# Substitutions in a minibinder against a Vibrio DUF7709 protein

The target is a DUF7709 domain-containing protein from Vibrio.

Target sequence: MDKNTSLAQQLSAVNHKIVVEGQVLPIVTLKDGTKIPTGTVGAMLHNIIRYNEGERGEVVQDLKLAIPALASFGLFELFTPEEWILGDNPGRCFVGHLAQVYIEQGTVEGFKGK

Starting binder sequence: GEEEESEEELEERAERAREKLEKLEYLLLLGEQDMRQVKPSSNSEFQKALSEFINKVEARARKVEAEIERLEREARRR

A model of the two together, with the target as the first chain:
């Protein structure tokens, strides 16, 4: 993905993968000023399924892209990263680890699993 | 532990719980909107995952609502 494209544009492109063609995905502003395109939760869950089917590359990048937005409105305070890691769902576990890295380091760019 | 919290301490806990509830209610809105906008497909696994996520958020919200009610009732007793 081109780094000059804004995060909101990149996230919107990811979210459009799960909706009917031509659908508008409005941006919602939370009380604290955070702006999130609609479709972000659905795209994450869809990409978790793709991850579980063995897809990597684009799926990994799309999951990483969503983490800062989801964290900023408190998703990982409501459902802690540890809750995502538990169980036998590889994609949810991957998201939980991304969330831990993001909370600890402020970025997911360096997380590769090496 | 504390045998009895002050009215102010109970009100602070209730306020934090209300903030949590607002975020949970927002997640419900996002999830339900996503369910409506999902592409027509035979992929029931995705629709089931989204429904399960919505159910978990709703269950957590109900627990937080109950906690708020308890805290507010106790604060009024002070």
């Amino acid at each position: 993905m081109d780094k000059n494209t804004s995060l909101a544009q990149q996230l919107s492109a990811v979210n459009h993968k799960i909706v009917v063609e031509g659908q508008v995905l409005p941006i919602v502003t939370l009380k604290d000023g955070t702006k999130i395109p609609t479709g972000t939760v659905g795209a994450m869950l869809h990409n978790i399924i793709r991850y579980n089917e063995g897809e990597r590359g684009e799926v990994v990048q799309d999951l990483k892209l969503a983490i800062p937005a989801l964290a900023s409105f408190g998703l990982f305070e409501l459902f802690t990263p540890e809750e995502w890691i538990l169980g036998d769902n590889p994609g949810r576990c991957f998201v939980g680890h991304l969330a831990q890295v993001y909370i600890e380091q402020g970025t997911v760019e360096g997380f590769k699993g090496k | 532990g504390e045998e009895e919290e002050s009215e102010e301490e109970l009100e602070e806990r209730a306020e934090r719980a209300r903030e949590k509830l607002e975020k949970l209610e927002y997640l419900l809105l996002l999830g339900e909107q996503d369910m409506r906008q999902v592409k027509p497909s035979s992929n029931s696994e995705f629709q089931k995952a989204l429904s399960e996520f919505i159910n978990k958020v709703e269950a957590r919200a109900r627990k937080v609502e109950a906690e708020i009610e308890r805290l507010e009732r106790e604060a009024r007793r002070r």

All structures are computed, and every effect on binding is a prediction that no experiment has tested.

## Round 1: A49P and K56I

In the binder's second helix, A49 grazes target L45 and I49, while K56 lies near the like-charged target R92. The variant ranks worse than the starting design, which remains the reference, the best design so far. I56 reaches target F79 and P49 meets target I49, but binder E45 and F46 lose I49. Proline may distort the helix enough to outweigh any relief of repulsion.

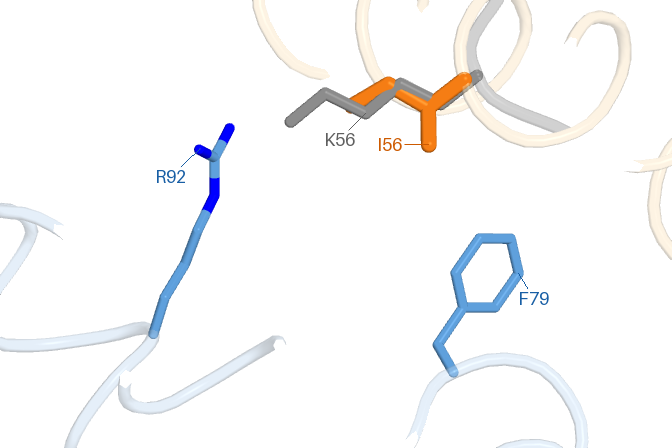
K56I beside target F79 and R92, with the old side chain gray, the new one orange and target residues blue. In every panel, a dashed line is a polar contact in that particular model; the text goes by what most predictions agree on, which may be fewer bonds.

## Round 2: K23R and Q33N

On the binder's first helix, K23 rests against target F73 and Q33 against target T38. The pair ranks better and becomes the reference. R23 keeps F73, hydrogen-bonds to its backbone, and adds contacts with target L30 and L78 and a salt bridge to D32. N33 only brushes T38, so arginine's long, branched donor group is the likelier source of the gain, though neither substitution is tested alone.

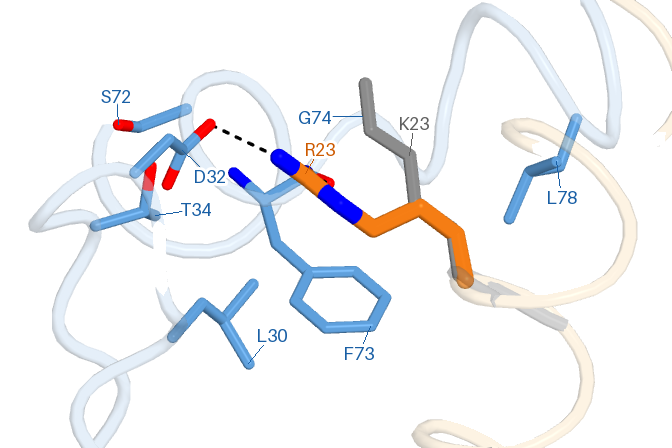
K23R among target L30, D32, F73 and L78.

## Round 3: Y26T, N33T and K39R

Binder Y26 covers target L30 and F73, and N33 skims target T38. In the binder's loop, K39 hydrogen-bonds to the backbone of target K17 and I18 and touches I18 and V19. The variant scores about level with the reference and is not kept. Both threonines preserve the earlier contacts, while R39 lies against target V19 and V20 without the hydrogen bonds. The contacts do not explain why that loss is tolerated.

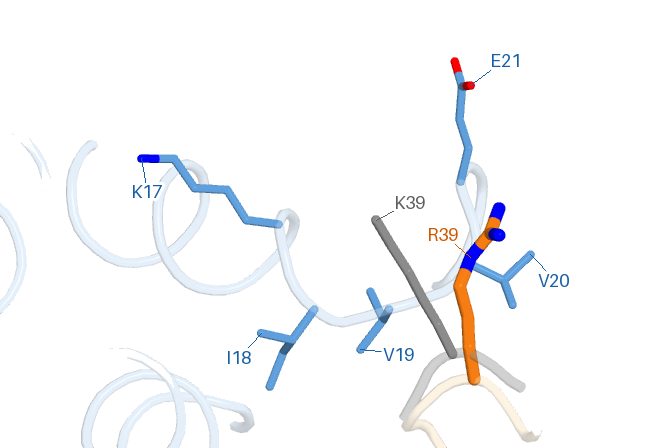
K39R beside target K17, I18, V19 and V20.

## Round 4: R23I, Q37M and E45Q

Binder R23 bridges to target D32, Q37 touches target V19 and bonds to the V24 backbone, and E45 meets target I49 near E53. This combination ranks far worse. It yields no reliable bound arrangement, so new contacts cannot be read. Loss of the arginine's polar bonds is one plausible cause.

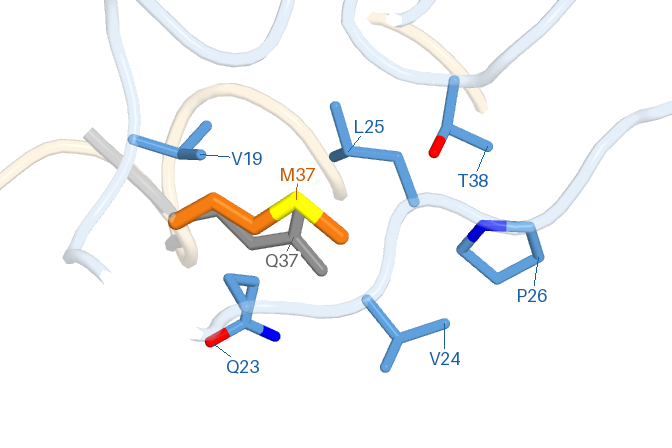
Q37M near target V19, Q23 and V24.

## Round 5: N33M, V38L and E45L

Binder N33 and loop residue V38 make only glancing contacts, with target T38 and with I18 and V20 respectively. Binder E45 sits on target I49 near the like-charged E53. The result scores below the reference. M33 engages target P26 and T38, L38 remains peripheral, and L45 keeps target I49. Binder R23 loses target L30, but the contacts offer no clear explanation.

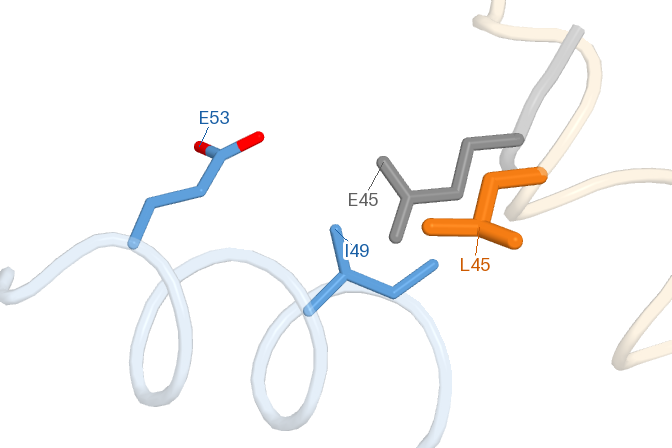
E45L beside target I49 and E53.

## Round 6: Y26I, K56E and R60K

Binder Y26 contacts target L30 and F73, and K56 faces target R92. Binder R60 touches target F79, bonds to the L78 backbone and pairs with E83. The variant is predicted to bind better, and all three substitutions are carried forward. I26 and K60 retain their predecessors' contacts, with K60 also leaning on L78. E56 meets F79 and forms a salt bridge with R92. Turning repulsion into attraction probably helps, although its share is not isolated.

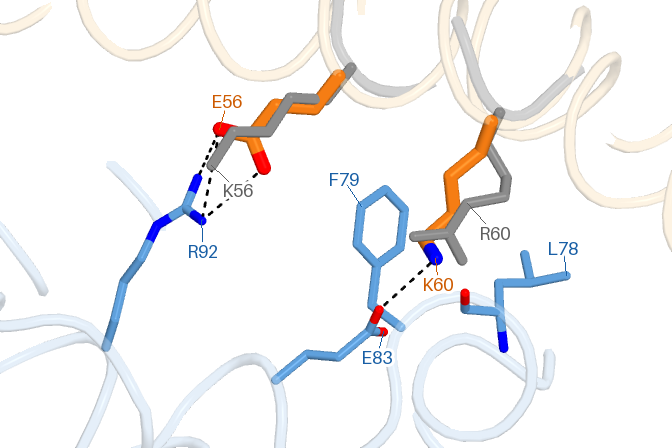
R60K and K56E with target L78, F79, E83 and R92.

## Round 7: L24N, Q37M and E45Y

Binder L24 lies on target L78, Q37 now only skirts target V19 and its neighbors, and E45 contacts target I49. The design falls far below the reference. N24 keeps L78, M37 meets target V19 and L25, and Y45 scarcely reaches I49. Binder R23 loses both its salt bridge and its hydrogen bond, suggesting that a polar neighbor at position 24 may unsettle it.

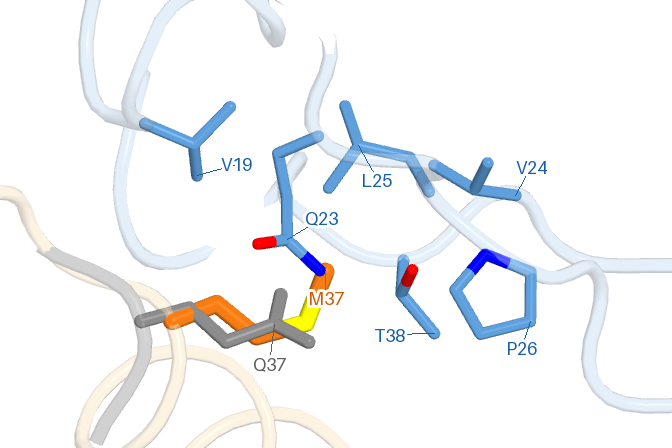
Q37M near target V19 and L25.

## Round 8: R23T and V57A

Binder R23 spans target L30, D32, F73 and L78, while V57 rests on target F79. With both shortened, predicted binding is far worse. A57 still touches F79, but T23 reaches only target G74 and L78. Threonine has neither the length nor the charge to pair with D32, which likely contributes.

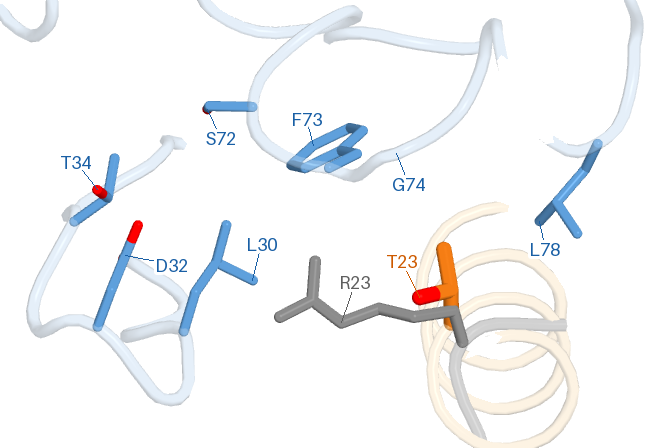
R23T among target D32, F73, G74 and L78.

## Round 9: D34N, F46L and K60Q

D34, on the binder's first helix, hydrogen-bonds to the backbone of target G39, V41 and G42. Binder F46 contacts target I18, G42, L45, H46 and I49, and K60 pairs with target E83. The variant ranks far worse. N34 bonds to target T38 and G42, L46 loses only G42, and Q60 retains just target F79. Either lost charge could be responsible.

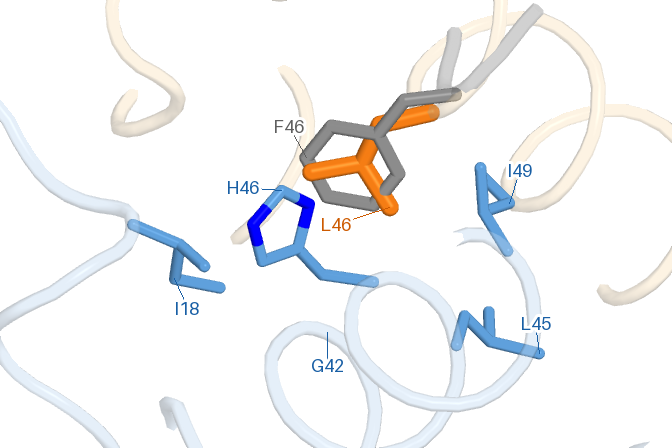
F46L among target I18, G42, L45, H46 and I49.

## Round 10: D34N, E45H and E56F

Binder D34 holds the target backbone around G39, E45 touches target I49, and E56 pairs with target R92. Replacing these three acids gives a design that scores far below the reference. Its placement on the target is too uncertain to assign contacts, though removing two bonded carboxylates is a reasonable explanation.

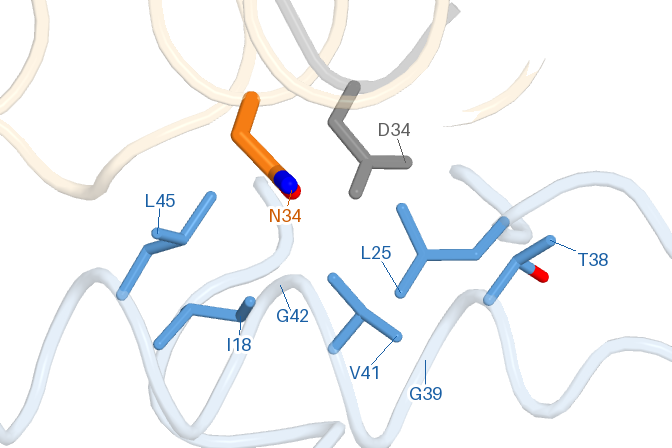
D34N near target T38, G39, V41 and G42.

## Round 11: D34N and K39R

Both binder residues bond to the target backbone, D34 at G39, V41 and G42, and K39 at K17 and I18. The pair is predicted to bind far worse. N34 bonds only to target T38, and R39 makes no lasting contact. Since K39R is tolerated in round 3, suspicion falls on D34N. Aspartate can accept bonds from backbone NH groups through two oxygens, whereas asparagine replaces one with a donor.

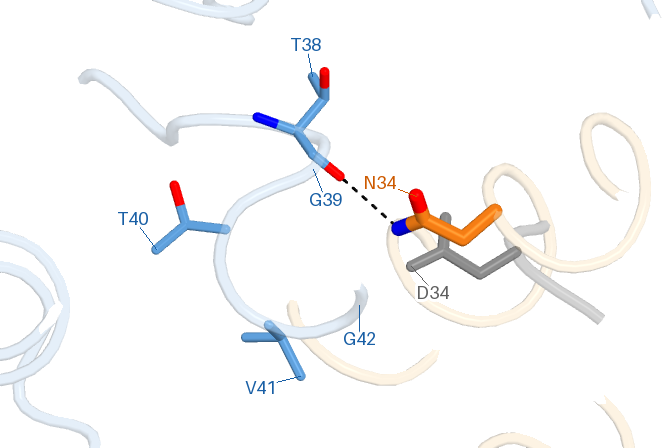
D34N beside target T38 through G42.

## Round 12: F53Q and E56K

On the binder's second helix, F53 nestles against target V41, L45 and F79, and E56 contacts target F79 and R92. The variant ranks worse. Q53 keeps only L45, while K56 loses F79 and again places a positive charge near R92. Reduced hydrophobic burial and renewed repulsion may both contribute.

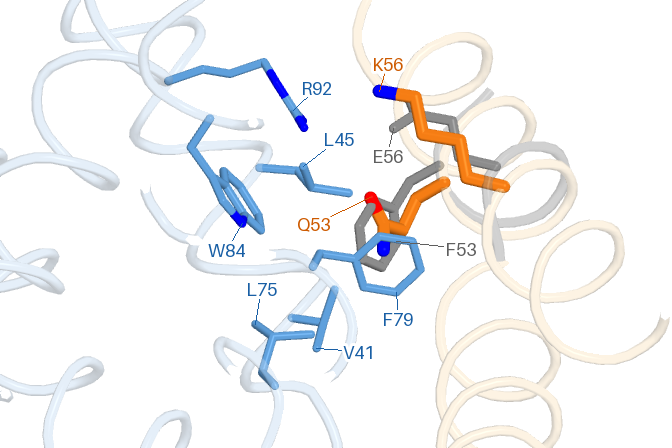
F53Q and E56K with target V41, L45, F79 and R92.

## Round 13: D34H, Q37E and L50N

Binder D34 bonds to the target backbone, Q37 lies loosely near target V19, and L50 contacts target L45. Together the substitutions score below the reference. H34 touches target G39, V41 and G42 without hydrogen bonds, and N50 sets a polar amide against L45. E37 gains a main-chain bond to target V20 and contact with Q23, apparently too little to compensate.

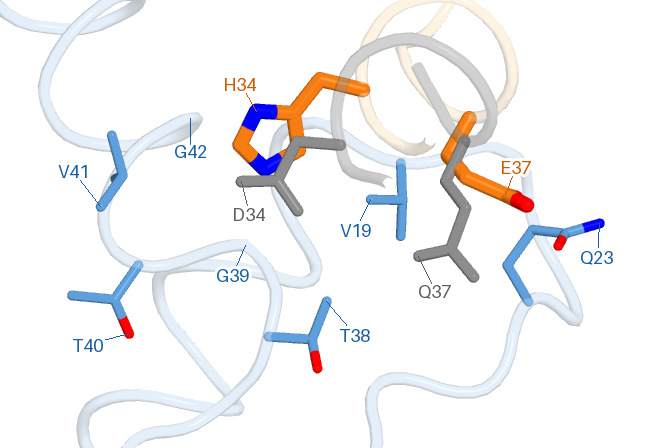
D34H and Q37E with target V19, Q23, G39, V41 and G42.

## Round 14: G31L, F46L and V64K

Binder G31 and V64 have no stable target contacts, while F46 sits among target I18, G42, L45, H46 and I49. This design ranks better and becomes the reference. L31 reaches target V41 from the first helix, L46 keeps every partner but G42, and K64 stays out of contact. Binder F53 gains target W84, and Q37 gains a main-chain bond to target V20, although binder D34 loses its bond to V41. Leucine may fill space that glycine leaves empty, but its effect is not isolated.

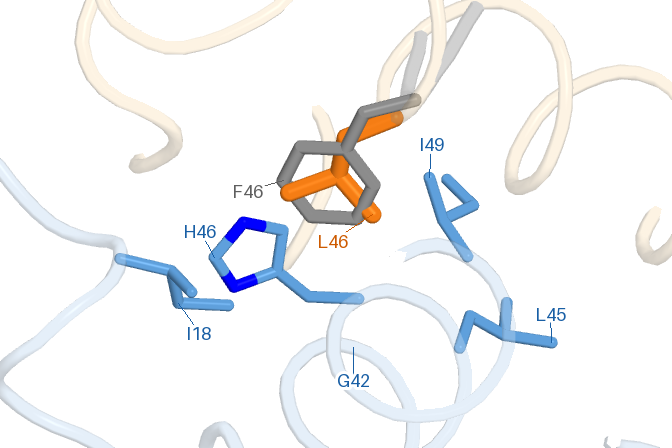
F46L with target I18, G42, L45, H46 and I49.

## Round 15: R23P and A49E

Binder R23 bonds to target D32 and F73, whereas A49 hardly meets target L45 and I49. Predicted binding is far worse. E49 contacts I49, but P23 retains only target L78, and binder K20 and I26 each lose a contact. Proline removes the arginine's bonds and probably disturbs the first helix too.

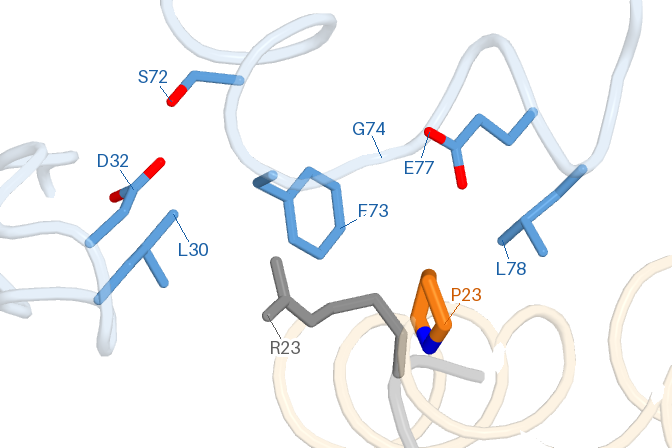
R23P among target L30, D32, F73 and L78.

## Round 16: L24S, Q37A and S41T

Binder L24 rests on target L78, Q37 engages target V19 and V20, and loop residue S41 has no regular partner. The variant scores far below the reference. A37 preserves the main-chain bond and T41 remains unengaged, but S24 nearly loses L78, and binder K20 also slips off it. Poorer hydrophobic cover of L78 is the likeliest cause.

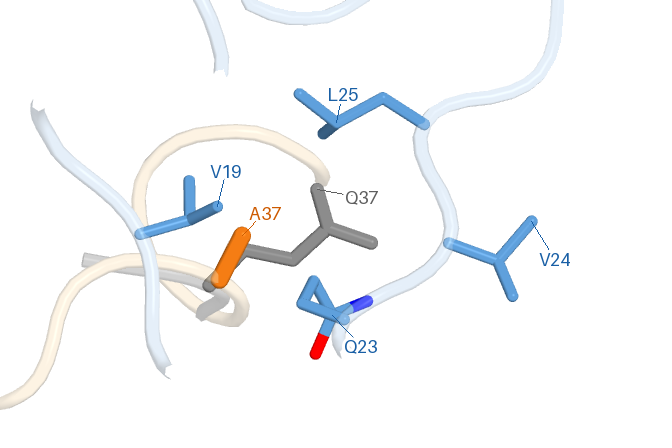
Q37A near target V19, Q23, V24 and L25.

## Round 17: E12Y, N33I and Q37A

Binder E12 has no consistent target contact, N33 grazes target T38, and Q37 meets target V19 and V20. The ranking is essentially unchanged, so the reference stays. Y12 finds no partner, I33 settles against T38, and A37 keeps both contacts while adding target Q23. The bond to V20 uses only main-chain atoms, which may explain why alanine is tolerated. That tolerance further implicates L24S in round 16.

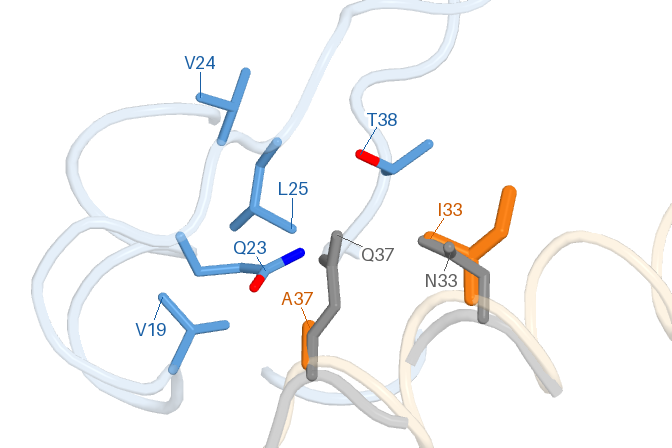
Q37A and N33I with target V19, Q23 and T38.

## Round 18: K20M, L46N and R62E

Binder K20 touches target L78, L46 contacts target I18, L45, H46 and I49, and R62 has no persistent partner. The design ranks worse and is not kept. M20 retains L78 and E62 stays unengaged. N46 hydrogen-bonds to H46 but gives up the aliphatic neighbors, probably a poor exchange on this largely hydrophobic patch.

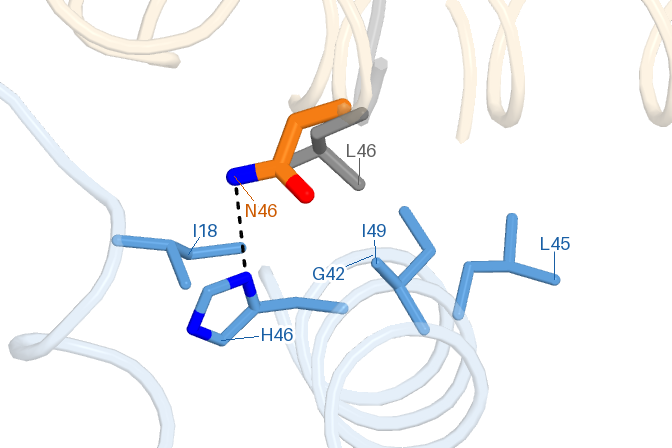
L46N among target I18, L45, H46 and I49.

## The final design

The best design comes from round 14 and ranks far better than the start. It carries K23R, Y26I, G31L, Q33N, F46L, K56E, R60K and V64K, and its interface is predicted with confidence.

Final binder sequence: GEEEESEEELEERAERAREKLERLEILLLLLENDMRQVKPSSNSELQKALSEFINEVEAKARKKEAEIERLEREARRR

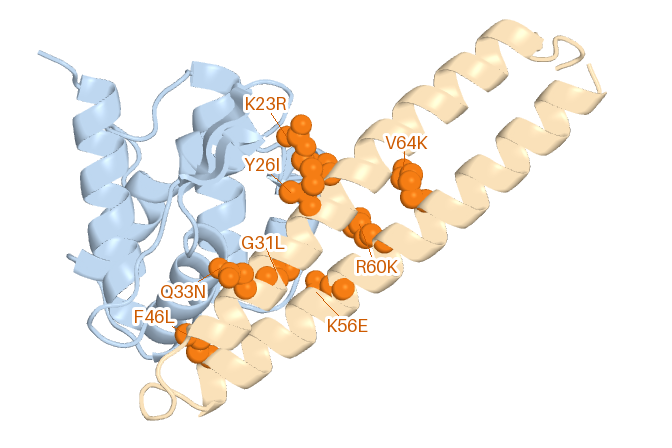
The final complex, with the target pale blue, the binder pale orange and side chains that differ from the start as orange spheres.

## What the predictions favor

Because substitutions come in groups, preferences at single positions are inferences. On the binder's first helix, the predictions favor arginine at 23, reaching target D32 and F73, and aspartate at 34, bonding to the target backbone at G39 and G42. Between them, hydrophobic side chains suit binder position 24 against target L78, position 26 against target L30 and F73, and position 31 against target V41.

On the second helix, they favor leucine or phenylalanine at 46, leucine at 50 and phenylalanine at 53, covering the nonpolar surface around target L45. Charges are best matched by an acid at binder position 56 for target R92 and a base at 60 for target E83. Binder positions 33 and 37 appear more permissive, although both designs with Q37M rank far worse.

The predictions disfavor replacing binder R23 or D34, even with the near-identical asparagine at 34. They also disfavor polar side chains at 24, 46, 50 or 53, a positive charge facing target R92, and proline within either helix.